Student: The target is an SH3-like domain-containing protein, with this sequence: MPRHRSLAGTSFSLIAALLLLAPQTQAQEQVQAQENGAEAASEAPRESGVSTGLPLPRFASLRSDKVNLRRGPGVRYPVDWVYLKRDLPVEVIGEFDTWRKIRDPEGTEGWVHQSMLSGRRTLIVTGGEPVDLTAEADPDSPPRAHVEPGVLGHLLTCQANARTCRAEINDLTGFLPRDRLWGIHRGEQVD

The starting nanobody is: EVQLVESGGGLVQPGGSLRLSCAASGFSFSFFIMSWVRQAPGKGLEWIGRILDDGGTSYNPSLKSLVTISRDNSKNTLYLQMNSLRAEDTATYYCAKEYLFLVPPNNGIAADYWGQGTTVTVSS

This is the structural model for those sequences.
Amino acid sequence: MPRHRSLAGTSFSLIAALLLLAPQTQAQEQVQAQENGAEAASEAPRESGVSTGLPLPRFASLRSDKVNLRRGPGVRYPVDWVYLKRDLPVEVIGEFDTWRKIRDPEGTEGWVHQSMLSGRRTLIVTGGEPVDLTAEADPDSPPRAHVEPGVLGHLLTCQANARTCRAEINDLTGFLPRDRLWGIHRGEQVD
Amino acid sequence: EVQLVESGGGLVQPGGSLRLSCAASGFSFSFFIMSWVRQAPGKGLEWIGRILDDGGTSYNPSLKSLVTISRDNSKNTLYLQMNSLRAEDTATYYCAKEYLFLVPPNNGIAADYWGQGTTVTVSS
């Protein structure tokens, strides 16, 4: 879901009044089919990042429970937001000096200092319904837990063609459906 | 559908105490940052404080000595305890659902959804 919030969620607040007004009162994955049909070439890594040599885009995670998200690559740029969740998965989509442009699960973009990122892989469960954390890679295997959308976990391993990925949720290991995760690219191998 | 319903407002004497509640539904309450905001008659919105998914809190410095925010994730309920109330605390008090793990850089409001509010009147 795009990061838009309508203030129209409230009926009679001052915001609702303004808003009604004015007062009182607006895919997942965009390139799925094409990428699947062209496996190795469907999302050829854009380039290695000029600062790190690592692929762009790539997943990383937040290293701290307080991470400033800035409008640009430097401390001179204003902080637009602050993340308060260590291990939140983010996608690195740009690099400049010691700064990284990231995108979060809700589509918010901004710049963080490289020291705020870790290569440790994490995930968030997506969709509108709970998913099973299953005992085996087969998605029809007995569940070990039911996991709500929005839950954060550690991504342990995932084979490029697998339908499920091995993950850890609250110290419980199991397998989650790949198409219900944010934190891994289509077709990506995670060892 | 996200719904937030505040309750517990009413008339209270100066120096008194009051506990407000916010019943939440339509989202996984325990995973979201929640906040309280108030608006005195004819004034702008004033952020009171927020509580993280893990129970950590932060408050508007001017109100910190007067308020305590808590949550009961098993009941999907947010609470605001107010003590030593003064006439200037007369306001409509709103419960707000914030974004998933993302807050503004300074003690400010980042509400995704708002309740209808509950009115507190401090008067003798």
């Amino acid at each position: 879901m795009p990061r838009h919030r309508s203030l129209a969620g409230t009926s009679f607040s001052l915001i609702a009044a303004l808003l009604l007004l004015a007062p009182q009162t607006q895919a997942q994955e965009q390139v799925q089919a094409q990428e699947n049909g062209a496996e190795a070439a469907s999302e050829a890594p854009r380039e290695s990042g000029v600062s790190t040599g690592l692929p762009l885009p790539r997943f990383a995670s937040l290293r701290s429970d307080k991470v400033n998200l800035r409008r640009g690559p430097g401390v001179r740029y204003p902080v637009d937001w602050v993340y308060l969740k260590r291990d939140l998965p983010v996608e690195v989509i740009g690099e400049f000096d010691t700064w990284r442009k990231i995108r979060d699960p809700e589509g918010t973009e901004g710049w963080v200092h490289q020291s705020m990122l870790s290569g440790r892989r994490t995930l968030i469960v997506t969709g509108g319904e709970p998913v099973d954390l299953t005992a085996e890679a087969d998605p029809d295997s007995p569940p070990r837990a039911h996991v709500e959308p929005g839950v954060l976990g550690h991504l342990l391993t995932c084979q490029a063609n697998a339908r499920t990925c091995r993950a850890e949720i609250n110290d419980l290991t199991g397998f989650l459906p790949r198409d219900r995760l944010w934190g891994i690219h289509r077709g990506e191998q995670v060892d | 559908e996200v719904q937030l319903v505040e309750s517990g407002g009413g008339l209270v004497q100066p120096g008194g105490s009051l506990r407000l509640s916010c019943a939440a539904s339509g989202f996984s309450f325990s995973f979201f940052i929640m906040s309280w905001v108030r608006q005195a008659p004819g004034k702008g919105l004033e952020w009171i404080g927020r509580i993280l998914d893990d129970g950590g809190t932060s408050y508007n410095p001017s109100l910190k000595s007067l308020v305590t925010i808590s949550r009961d994730n098993s009941k999907n309920t947010l609470y605001l305890q107010m003590n030593s109330l003064r006439a200037e605390d007369t306001a409509t008090y709103y419960c707000a659902k914030e974004y998933l793990f993302l807050v503004p850089p300074n003690n400010g409001i980042a509400a995704d959804y708002w309740g209808q509010g509950t009115t507190v009147t401090v008067s003798s």

Tutor: Every structure and every effect on binding here comes from computation, not experiment.

Student: With each chain numbered sequentially, the first candidate changes the binder's Tyr99 to Glu, in CDR3. Is that harmful or helpful?

Tutor: Harmful, the prediction says. Tyr99 rests against the target's Arg5 and Trp81, whereas with Glu the binder cannot be placed reliably. A short, acidic side chain may be a poor partner for that tryptophan. The starting design remains the template, the best so far.

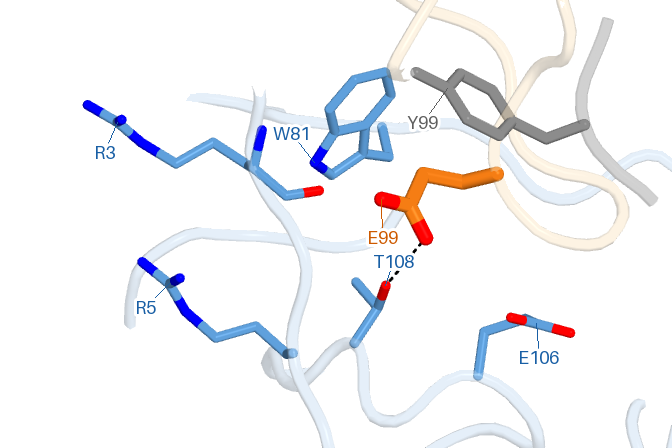
Tyr99 to Glu, with the old side chain gray, the new one orange, and target residues including Arg5, Trp81 and Glu106 blue. In every panel, a dashed line is a polar contact in that particular model; the discussion ignores those that don't recur across predictions.

Student: Does Ser30 to Arg in CDR1, together with Tyr99 to Lys, weaken or strengthen the binder's grip?

Tutor: It greatly strengthens the predicted grip. Ser30 has no stable partner, but Arg30 forms a salt bridge with the target's Glu148. Lys99 keeps the contact with target Trp81, though not Arg5. The binder also shifts, bringing its Phe31 against target Pro149. The new charge pair is a plausible contributor, but the substitutions arrive together, so neither gets sole credit. Both enter the template.

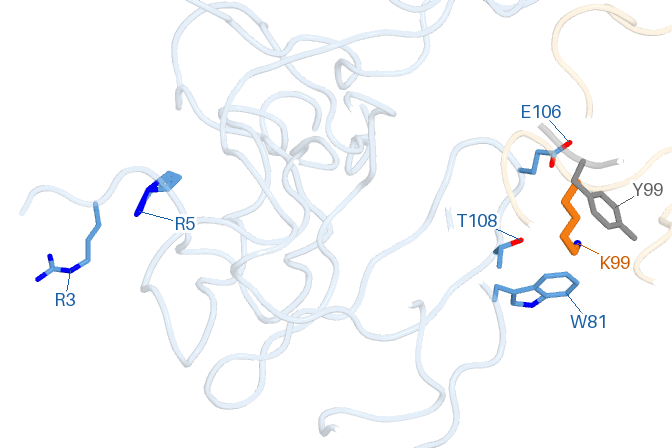
Tyr99 to Lys, with target residues including Arg5, Trp81 and Glu106.

Student: Is binding better after Pro104 to Arg in CDR3, or not?

Tutor: No, it is predicted to be worse. Like the proline, Arg104 lies against the target's Trp81, and it adds a hydrogen bond to the backbone of neighbouring Asp80. But the binder moves: its Leu100 gains target Pro105, while its Phe31 and Leu52 lose target Pro149 and Leu84, respectively. Proline's rigid ring may hold a loop shape worth more than the extra bond. The template keeps Pro104.

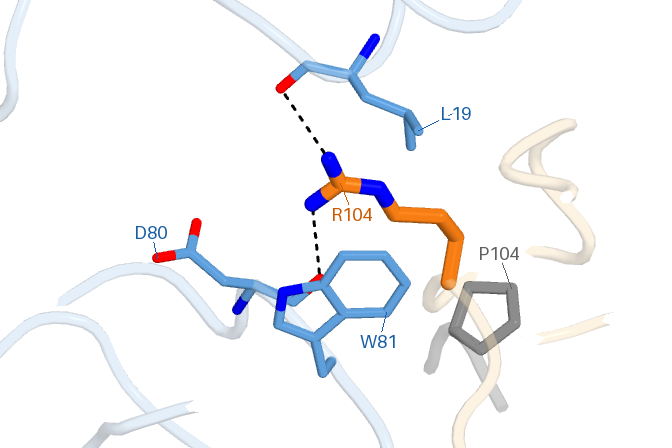
Pro104 to Arg, with the target's Leu19, Asp80 and Trp81.

Student: Is Val103 to Asp, next door in the loop, harmful or helpful?

Tutor: Very harmful, by the prediction. Val103 makes a backbone-to-backbone hydrogen bond with the target's Val82 and leans on its Leu84. With Asp, no dependable bound arrangement emerges. Asp has the same backbone groups, so the likely trouble is putting a charge against a greasy surface. Val103 stays.

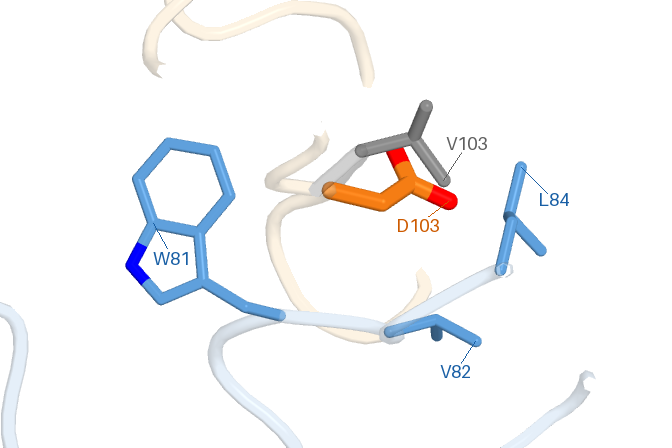
Val103 to Asp, overlaid on the template's pose, with the target's Trp81, Val82 and Leu84.

Student: Do Phe101 to Tyr and Leu102 to Glu, both in CDR3, weaken or strengthen the grip?

Tutor: They weaken the modelled grip severely. In the template, Phe101 pairs its backbone with target Leu84 and touches Lys85, Leu88 and Leu152. The binder's Leu102 nestles among target Trp81, Val82, Tyr83 and Thr108. The candidate has no trustworthy pose to compare. Burying glutamate could be costly, as could accommodating tyrosine's hydroxyl, but this pair cannot separate the two. Neither is kept.

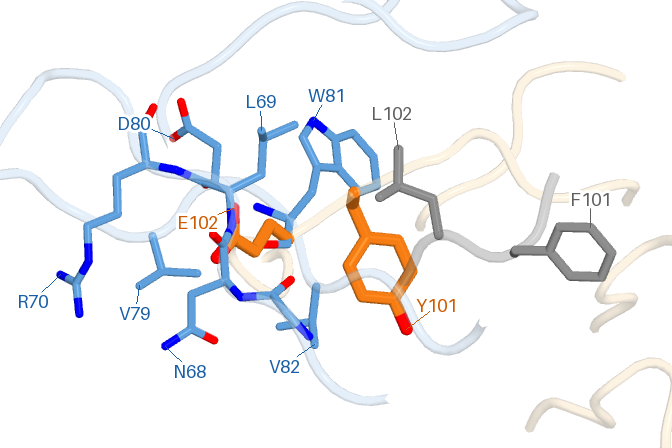
Phe101 to Tyr and Leu102 to Glu, overlaid on the template's pose, with target residues including Leu69, Trp81 and Val82.

Student: Is binding better after Ala110 to Gly in CDR3, or not?

Tutor: Better, yes, as computed. Ala110 sits against the target's Trp81, which glycine only grazes, while the binder's Leu100 gains a contact with target Pro105. Removing the methyl group may give the loop room or freedom to settle more favorably. Gly110 joins the template.

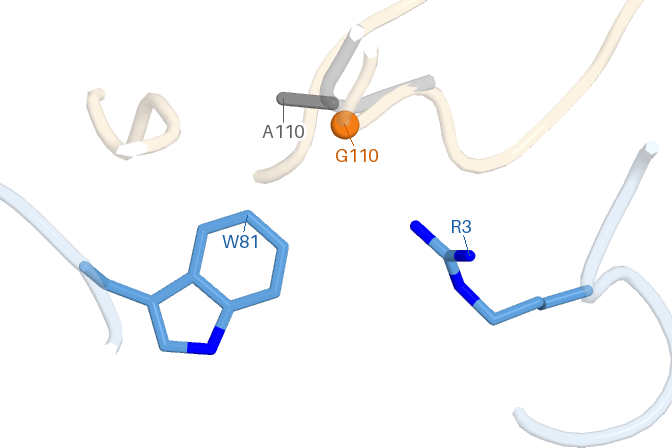
Ala110 to Gly, with the target's Arg3 and Trp81.

Student: Is changing the binder's Pro105 to Arg and Asp112 to Thr, both in CDR3, harmful or helpful?

Tutor: Neither, apparently: predicted binding is about the same. The proline touches target Val79 and Asp80. In a shifted pose, arginine touches Val79 and Val82 and makes a backbone hydrogen bond with Asp80, while the binder's Leu102 reaches target Leu69. Thr112 removes a negative charge near target Glu106 but finds no lasting partner. The two effects could be small or could cancel, and the template is unchanged.

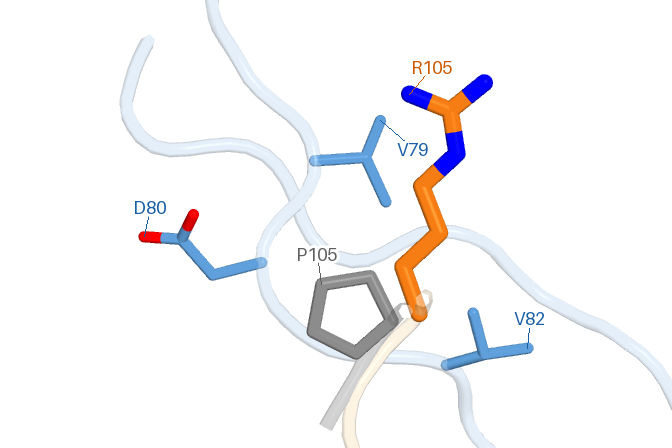
Binder Pro105 to Arg, with the target's Val79, Asp80 and Val82.

Student: Does Arg30 to Asn, combined with Leu102 to Val, weaken or strengthen the binder's hold?

Tutor: It is expected to weaken it greatly. Asn30 loses the salt bridge to target Glu148. Val102 still meets target Trp81 and Tyr83, but trades Thr108 for Val82. The binder's Phe101 gives up its backbone bond to target Leu84 and its contact with Lys85, gaining Tyr83, Pro105 and Ile124 instead. Binder Leu100 also loses target Pro105. Either substitution could be responsible, and neither is carried forward.

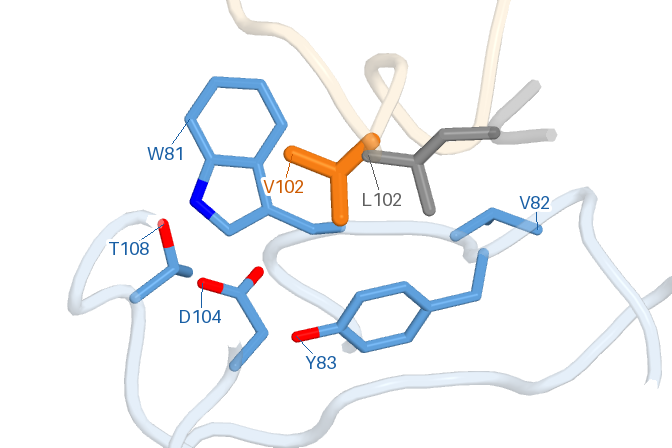
Leu102 to Val, with target residues including Trp81, Val82, Tyr83 and Thr108.

Student: Is binding better after Pro104 to Trp, or not?

Tutor: No, the prediction is far worse. Proline fits against the target's Trp81, but with tryptophan the binder has no convincing placement. Since Arg also loses ground here, the position seems to suit a compact residue that restrains the backbone. Pro104 stays.

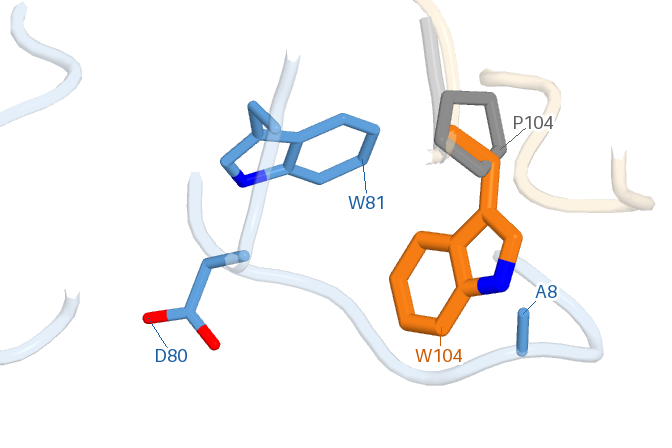
Pro104 to Trp, with the target's Ala8, Asp80 and Trp81.

Student: Is the binder's Gly110 to Tyr harmful or helpful?

Tutor: Very harmful, according to the modelling. Tyrosine restores the packing on target Trp81 that glycine mostly lacks, but the binder shifts and its Leu100 loses target Pro105. Glycine beats both Ala and Tyr, which suggests that a side chain here interferes with how the rest of the loop sits. The template keeps Gly110.

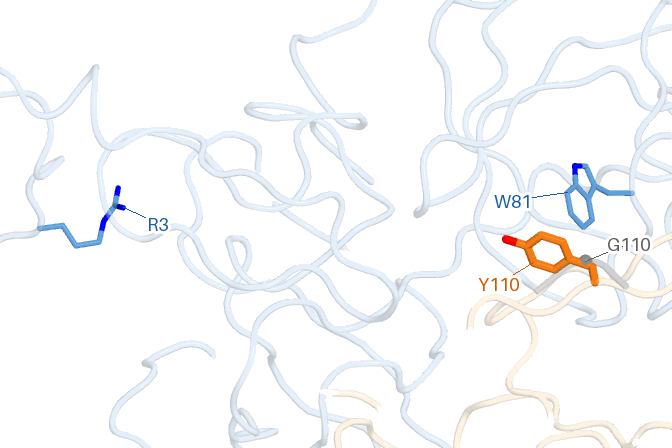
Gly110 to Tyr, with the target's Arg3 and Trp81.

Student: Does Asp112 to Tyr weaken or strengthen the binder's grip?

Tutor: It weakens the computed grip. Asp112 lies near the target's similarly charged Glu106. Tyrosine removes that pairing without making a stable contact itself, and the binder's Lys99 gains a hydrogen bond to target Thr108. Those changes look favorable, so the contacts do not explain the result. Asp112 remains.

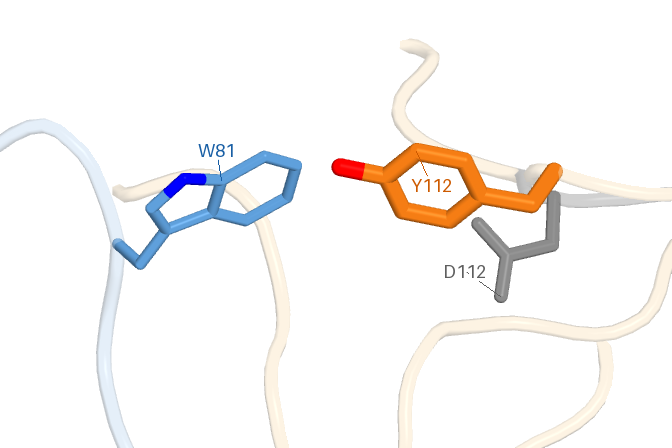
Asp112 to Tyr, with the target's Trp81.

Student: Is binding better after Phe32 to Tyr in CDR1, or not?

Tutor: Better, yes, in the prediction. Phe32 only brushes the target's Glu106, while Tyr32 rests against it and forms a hydrogen bond. Tyrosine keeps the aromatic ring and adds a hydroxyl donor, which probably suits this acidic neighbour. Tyr32 goes into the template.

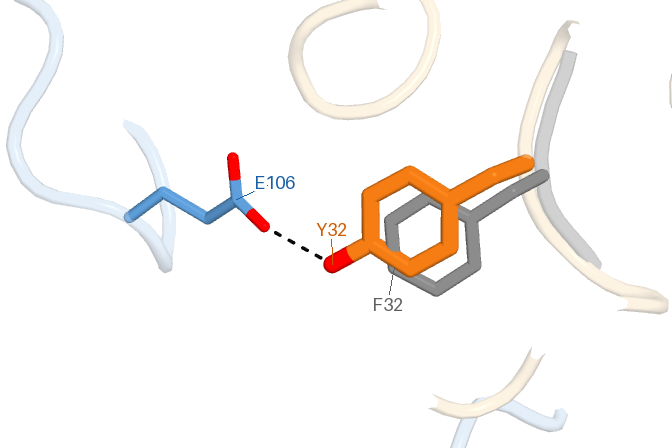
Phe32 to Tyr, with the target's Glu106.

Student: Is Phe101 to Leu harmful or helpful?

Tutor: Very harmful to predicted binding. Leucine keeps the backbone bond with target Leu84 and the contact with Lys85, but no longer reaches Leu88. The salt bridge from the binder's Asp53 to target Lys85 disappears too. Being hydrophobic seems insufficient here, and the ring's reach and flat shape probably matter. Phe101 is retained.

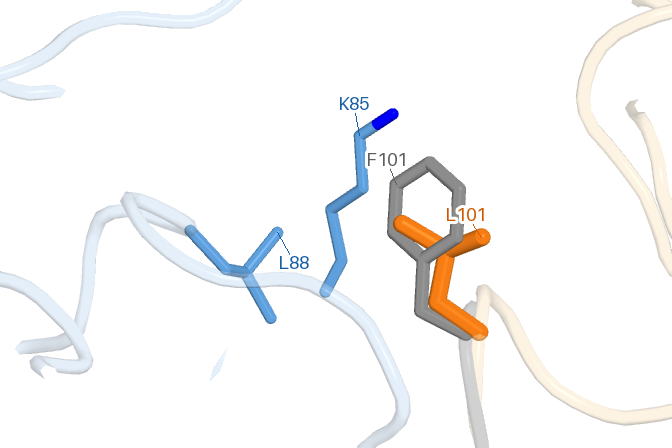
Phe101 to Leu, with the target's Lys85 and Leu88.

Student: Does Asp53 to Thr, in CDR2, weaken or strengthen the grip?

Tutor: Neither, the modelled grip is essentially unchanged. Threonine drops the salt bridge to target Lys85 and makes no consistent contact in its place. The bridge may barely repay the cost of taking its charges out of water. That also suggests its loss is not the main problem with Phe101 to Leu. The template keeps Asp53.

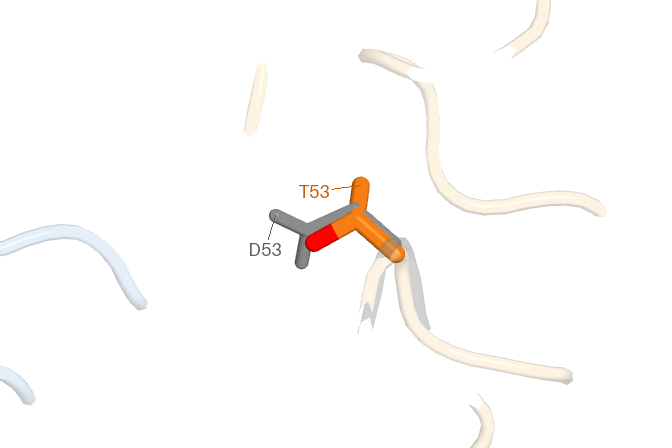
Asp53 to Thr, with no target residue close enough to be drawn.

Student: Is binding better after Leu102 to Val on its own, or not?

Tutor: No, it is computed to be worse. Valine again keeps target Trp81 and Tyr83 and exchanges Thr108 for Val82, and the binder repositions. Leucine's longer nonpolar side chain probably fills this site better. The larger drop when Arg30 to Asn accompanies it hints that Arg30 matters too, although the templates differ at position 32. Leu102 stays.

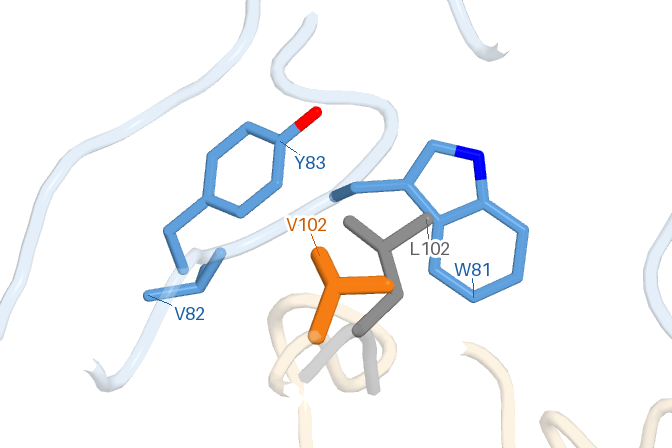
Leu102 to Val, with the target's Trp81, Val82 and Tyr83.

Student: Which candidate ranks highest overall?

Tutor: The one carrying Ser30 to Arg, Phe32 to Tyr, Tyr99 to Lys and Ala110 to Gly. It is predicted to bind far better than the start, with a confidently modelled interface. Its sequence is: EVQLVESGGGLVQPGGSLRLSCAASGFSFRFYIMSWVRQAPGKGLEWIGRILDDGGTSYNPSLKSLVTISRDNSKNTLYLQMNSLRAEDTATYYCAKEKLFLVPPNNGIGADYWGQGTTVTVSS

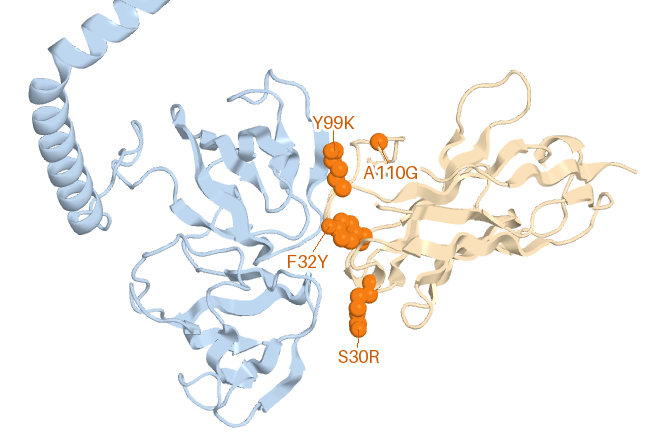
The whole final complex, with the target pale blue, the binder pale orange, and side chains that differ from the start as orange spheres.

Student: What does this target want from a binder?

Tutor: The predictions favor a hydrophobic CDR3 stretch whose backbone pairs with the target's Val82 and Leu84. On the binder, that means Phe at 101 to reach target Leu88, Leu at 102 against target Trp81, Tyr83 and Thr108, nonpolar Val at 103, and compact Pro at 104. Near target Trp81, they favor Gly at binder position 110. In CDR1, they favor Tyr32 as a hydrogen-bond partner for target Glu106 and positively charged Arg30 facing target Glu148, though the gain with Arg30 is seen only alongside Lys99.

They disfavor acidic residues at binder positions 99 and 103, and possibly 102, smaller side chains at 101 and 102, bulk at 104 and 110, and Tyr at 112. A contact alone is no guarantee of value: the Asp53 salt bridge appears dispensable, and extra packing from position 110 comes with weaker predicted binding.